User: The target is a bacterial cupin domain-containing protein, and the design is a 68-residue minibinder.

Target sequence: MPIESYREVEPAPVTMAGAKDVTMRVVIGPKQGAPNFVMRVFEMQPGGHSPRHRHDYEHEIFVHRGTGEIFCDGKTYPVAPGHYAFIAPNLEHQVLNTGQEPLLFVCLIPNIE

Starting design: QRAVLTINYKGRKITYLDAPVYPDLAEARREHARLRALHARLGSDLPEILLVEAEVGGERRWFITQPN

Modelled complex:
């Protein structure tokens, strides 16, 4: 099925890697036959955050709903719907929901499988 | 307790800068099993949940993550 709502994908909690109150949906990846990129939809509740981490691959982010902040390379940037972000490899980063409603963002990574 | 921990996942180095760790292996194993069971109910295509041993301040600790 080439077009579906992300809501049809069951969210999985991301809790034990230093994450808080965030779920992930893998909407496009190897299961769909996509060889190069994995597309995830993250839903983060107010006060939630991703792990604070770094790794040798990049993130490409697009904010769908809500507001929050992205910490990257020692700086913190406010984000809102329609904002995009590129997190280069090996930069320390974390996404935080500092707003009052769920923060939903699309996040692409290369296929690391 | 939180720590800085590095793992090697499929040839990629991932460093967590504020990772919660367990001082008790039995507790870590229970939580690891709980998360694996939850993900199994959601679907078999989710990335593997790892239970990793680490040393923090000269003592053994355990860390749970799901690299993706």

How does it sit?

Expert: All structures and binding effects here are predicted, not measured. The binder's second strand and following loop run along target Arg52 to Tyr57, with backbone hydrogen bonds from binder Thr15 and Leu17. Its helix lies against target Glu10, Ala12 and Pro13, while its terminal Asn68 reaches target Met24 and Tyr57.

User: With this as the reference, what does Thr15→Val do?

Expert: Predicted binding is greatly reduced, with no reliable pose. Binder Thr15 pairs backbones with target Arg54 and packs against it. Valine is similarly shaped, so the missing hydroxyl may matter.

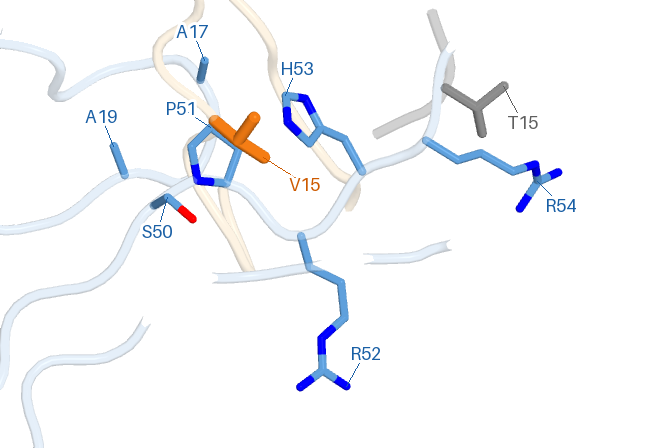
Thr15→Val laid onto the earlier pose near target Arg52, His53 and Arg54, with the old side chain gray, the new orange and target residues blue. Dashes in these pictures mark polar contacts in a single prediction; only those that persist from model to model count as bonds in the text.

User: What about Lys10→Tyr/Asp18→Met?

Expert: This variant is a much poorer predicted binder and cannot be placed confidently. In the binder's loops, Lys10 forms a salt bridge with target Glu113, whereas Asp18 only grazes the target. Losing that bridge is plausibly costly, but neither mutation is isolated.

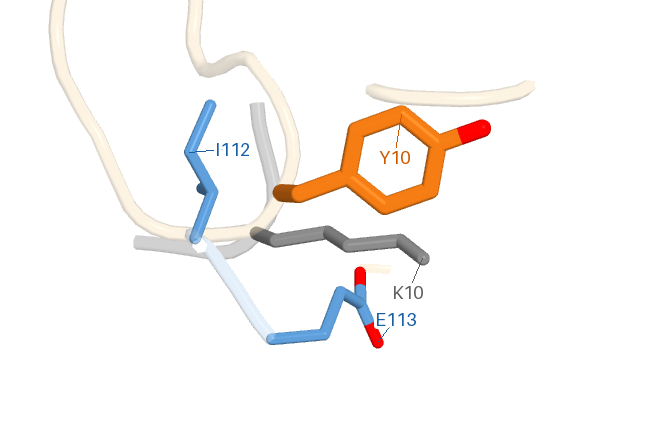
Lys10→Tyr beside target Ile112 and Glu113.

User: And Asp45→Phe/Phe63→Leu?

Expert: Predicted binding is reduced, and the pose is uncertain. Binder loop residue Asp45 rests against target Lys31, which may favor an acid over a ring. Binder Phe63 hardly reaches target Ala17, but could support the fold.

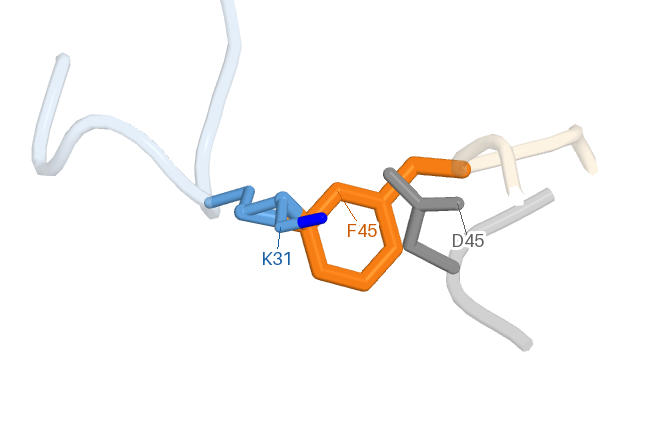
Asp45→Phe beside target Lys31.

User: How does Glu31→Tyr/His39→Leu fare?

Expert: It is a poorer predicted binder, without a dependable pose. On the binder's helix, Glu31 makes no lasting target contact and His39 just brushes target Ala12 and Pro13, so the contacts leave this unexplained.

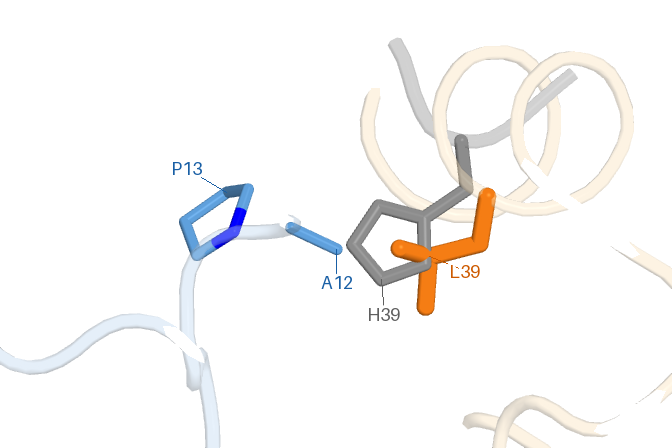
His39→Leu near target Ala12 and Pro13.

User: What happens with Leu42→Ile?

Expert: Predicted binding is improved, making this the reference. Both side chains pack from the helix against target Glu10 and Ala12. Binder Tyr9 now touches target Glu113, and binder Asp45 hydrogen-bonds to the target's Lys31 backbone, so the different branching may seat the binder better.

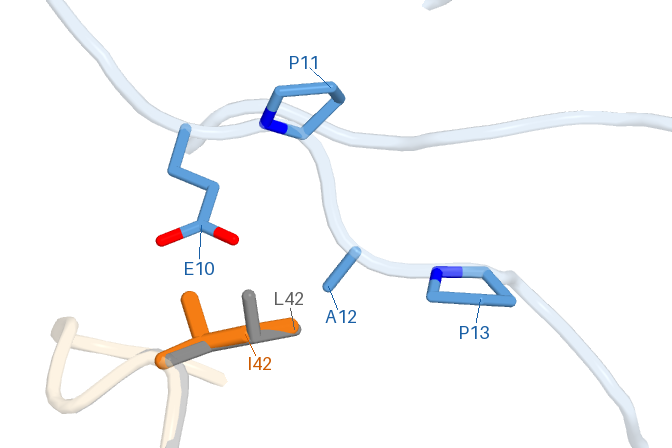
Leu42→Ile against target Glu10 through Pro13.

User: And Arg12→Met/Asn68→Trp?

Expert: This is a better predicted binder and becomes the reference. On the second strand, Met12 still packs against target Asp56 and Tyr57, but lacks arginine's Asp56 salt bridge and Ile112 contact. Asn68 touches target Met16 and hydrogen-bonds to Tyr57; Trp68 instead lies against target Val26, Val38, Arg40, Ile109 and Ile112, its backbone bonding to Arg40. Binder Lys13 also gains backbone pairing with target Asp56. A large ring plausibly suits that mostly hydrophobic patch, though the mutations' contributions are not separated.

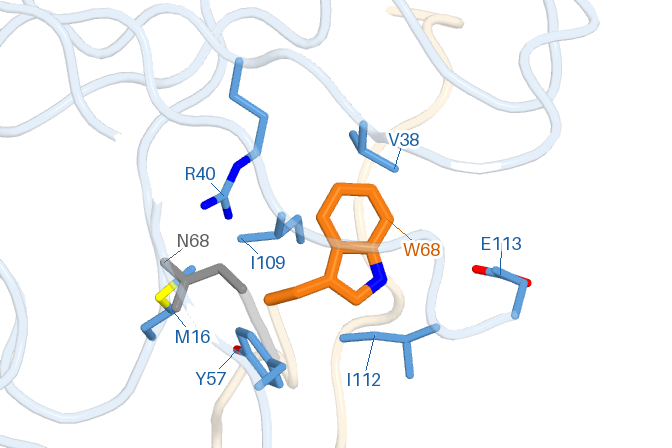
Asn68→Trp among target Val38, Arg40, Ile109 and Ile112.

User: What about Leu17→Phe/Ile42→Val?

Expert: Predicted binding is sharply reduced. Phe17 keeps leucine's contacts with target Arg52 and Glu92 and adds His53 and Arg54, while Val42 retains target Glu10 and Ala12. However, binder Ile14 loses target Tyr57, and binder Thr65 loses target Ala17. Either size change might shift the binder.

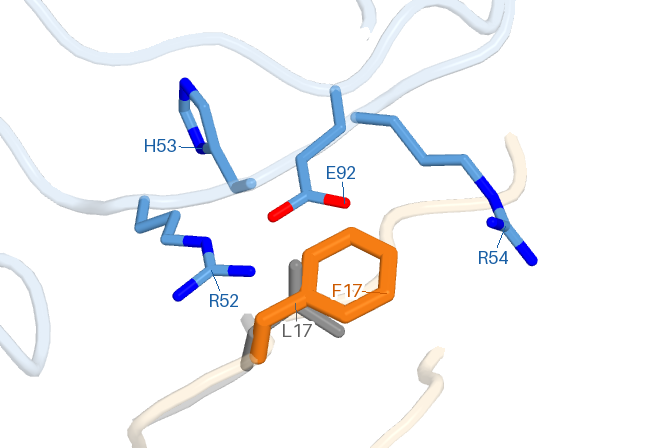
Leu17→Phe beside target Arg52, His53, Arg54 and Glu92.

User: And Pro67→Arg?

Expert: The variant is a far poorer predicted binder, with no convincing placement. Binder Pro67 hydrogen-bonds through its backbone to target Tyr57, and its rigidity may help position the neighboring Trp68.

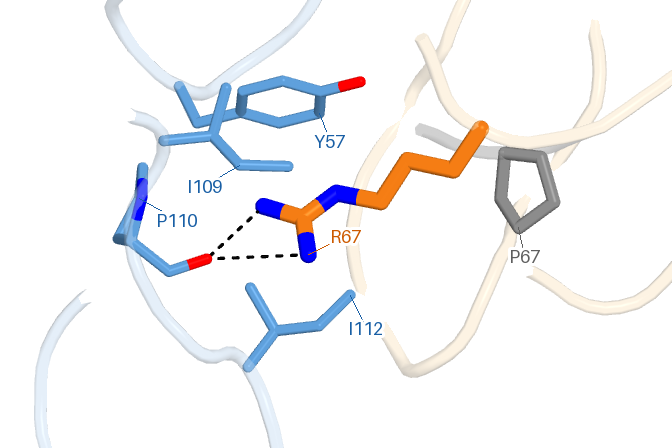
Pro67→Arg near target Tyr57, Ile109 and Ile112.

User: What does Ile14→His/Leu17→Lys do?

Expert: Predicted binding is greatly reduced, leaving the pose unresolved. Binder Ile14 packs against target His55 and Tyr57, and binder Leu17 against target Arg52 and Glu92. Polar replacements may weaken that packing, though either could be responsible.

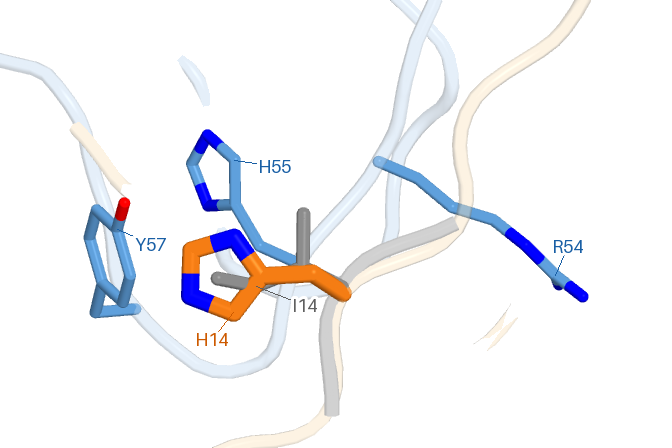
Ile14→His beside target Arg54, His55 and Tyr57.

User: And Met12→Thr?

Expert: It is a much poorer predicted binder, and no trustworthy pose emerges. Methionine, like the original arginine, reaches target Asp56 and Tyr57; threonine may be too short.

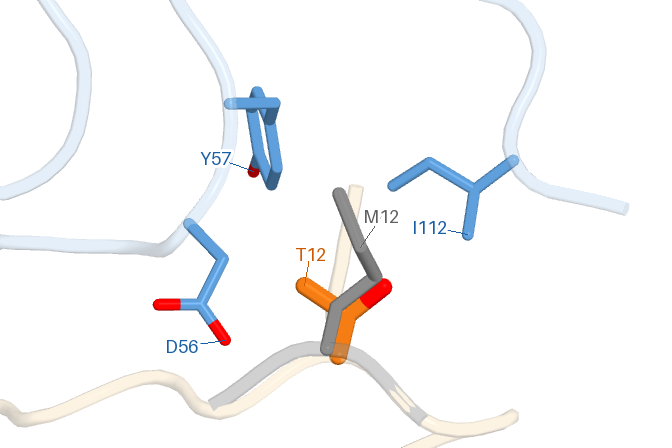
Met12→Thr near target Asp56, Tyr57 and Ile112.

User: How about Gly43→Arg?

Expert: Predicted binding is markedly reduced. The backbone of binder Gly43 hydrogen-bonds to target Lys31, whereas arginine only skims Lys31 and Glu10. Binder Tyr16, Thr65 and Trp68 also lose contacts. The loop after the helix may need glycine's conformational freedom.

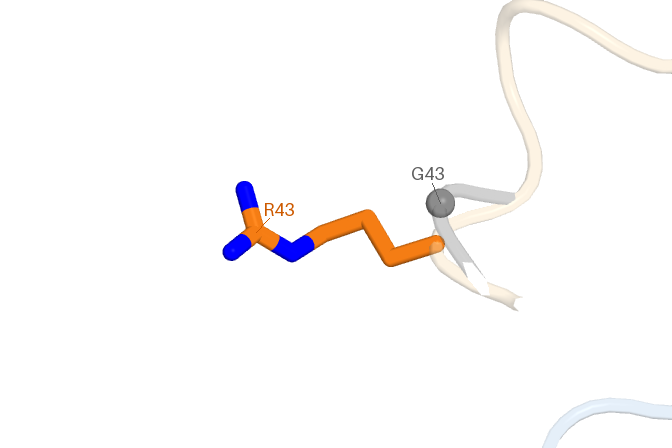
Gly43→Arg, with no target residue close enough to draw.

User: And Arg2→Ala/Leu17→Ile?

Expert: This is a far poorer predicted binder. Ala2 loses arginine's faint contact with target Gly18, and Ile17 keeps leucine's contacts with target Arg52 and Glu92. Elsewhere, binder Thr65 and Gln66 lose hydrogen bonds to the backbone of target Ala17 and Met16. That may explain the drop, without showing which mutation causes it.

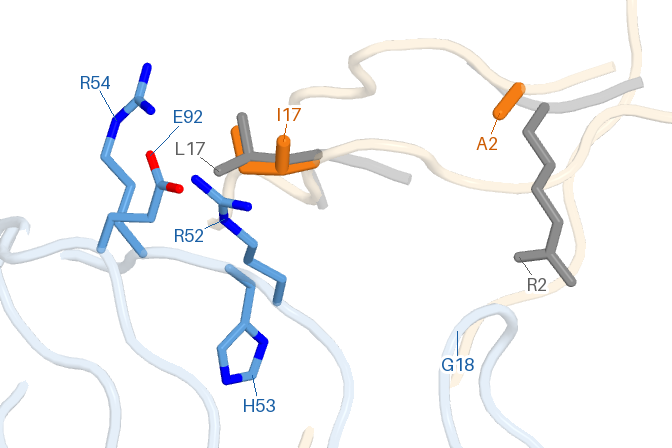
Arg2→Ala/Leu17→Ile with target Gly18, Arg52 and Glu92.

User: What about Tyr16→Phe/Gln66→Glu?

Expert: Predicted binding is improved, so this becomes the reference. On the second strand, Phe16 keeps target Ala17 and trades Pro51 and His53 for Met16. Near the binder's end, Glu66 preserves glutamine's hydrogen bonds to target Thr15 and Met16 and adds Met16 packing, although binder Trp68 loses its bond to target Arg40. Closer packing around target Met16 may help, but neither mutation can be credited alone.

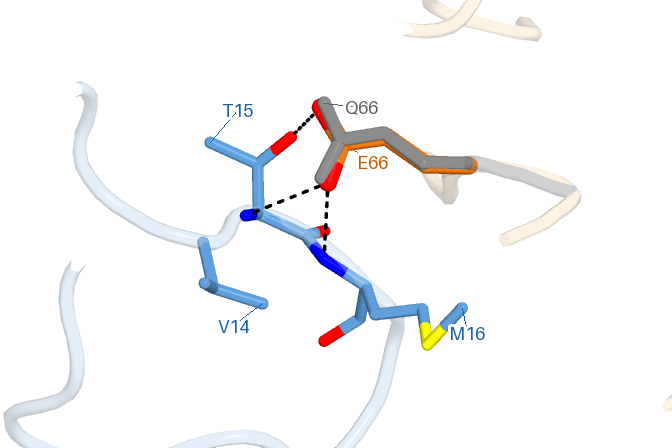
Gln66→Glu beside target Val14, Thr15 and Met16.

User: And Asp45→Arg?

Expert: Predicted binding is reduced. Binder Asp45 touches target Pro30 and Lys31 and hydrogen-bonds to the latter's backbone; arginine retains only Pro30. As with the earlier phenylalanine, removing the acid beside a lysine may be unfavorable.

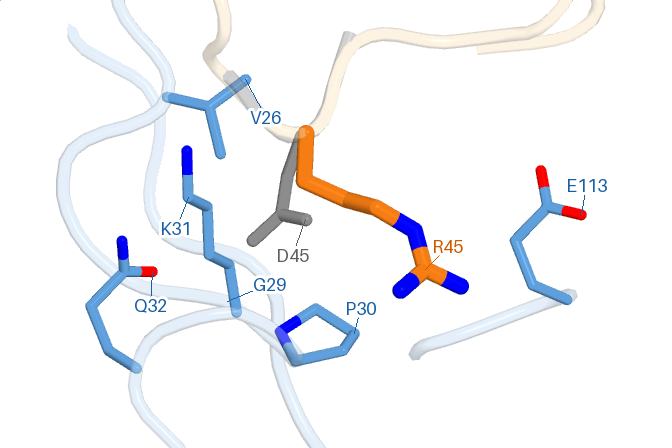
Asp45→Arg near target Pro30 and Lys31.

User: What does Ile14→Met do?

Expert: Predicted binding is essentially unchanged, and the reference keeps isoleucine. Methionine holds target His55 but loses Tyr57, suggesting some latitude among hydrophobic side chains here.

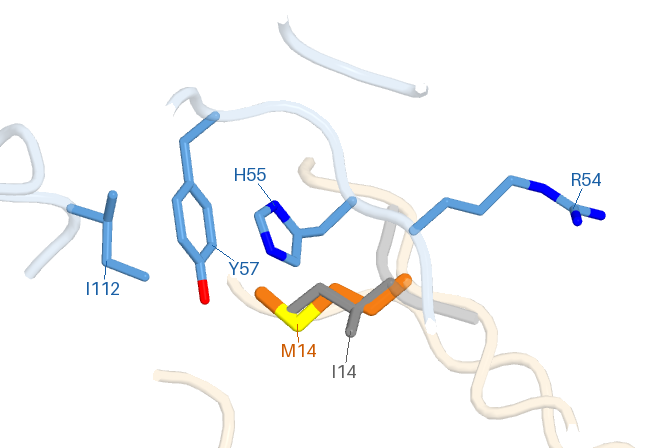
Ile14→Met beside target His55 and Tyr57.

User: And Glu66→Ser?

Expert: It is a better predicted binder and becomes the reference. Serine still hydrogen-bonds to target Thr15 and packs against Thr15 and Met16. Glutamate's bond to the Met16 backbone goes, but backbone pairing with Thr15 appears, perhaps because the smaller side chain lets the chains approach.

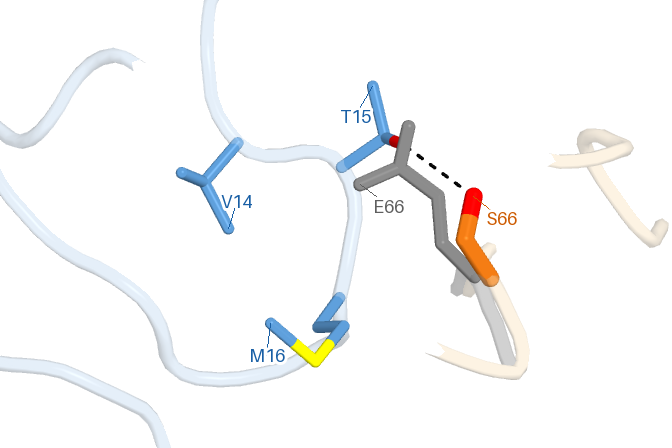
Glu66→Ser beside target Val14, Thr15 and Met16.

User: Which design is best overall?

Expert: That last variant, carrying Arg12→Met/Tyr16→Phe/Leu42→Ile/Gln66→Ser/Asn68→Trp, is a far better predicted binder than the start, with a confidently modelled interface.

Final design: QRAVLTINYKGMKITFLDAPVYPDLAEARREHARLRALHARIGSDLPEILLVEAEVGGERRWFITSPW

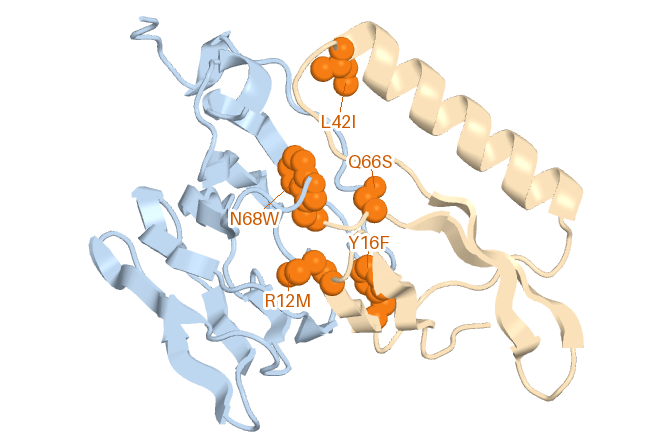
The final complex, with the target pale blue, the binder pale orange and side chains that differ from the start as orange spheres.

User: What does this target want from a binder?

Expert: The predictions favor backbone pairing along target Arg52, Arg54 and Asp56, supplied by binder Leu17, Thr15 and Lys13. Around it, they favor a long side chain at binder position 12, a hydrophobic one at 14 and threonine at 15. Binder Ile42 suits target Glu10 and Ala12, acidic Asp45 suits target Lys31, and small, polar Ser66 suits target Thr15.

With less certainty, since their mutations come in pairs, they favor binder Trp68 on the hydrophobic patch around target Val38 and Ile109, Phe16 against target Met16 and Ala17, Lys10 opposite target Glu113, and keeping Leu17. They argue against threonine at binder position 12, valine at 15, and arginine in place of Gly43, Asp45 or Pro67.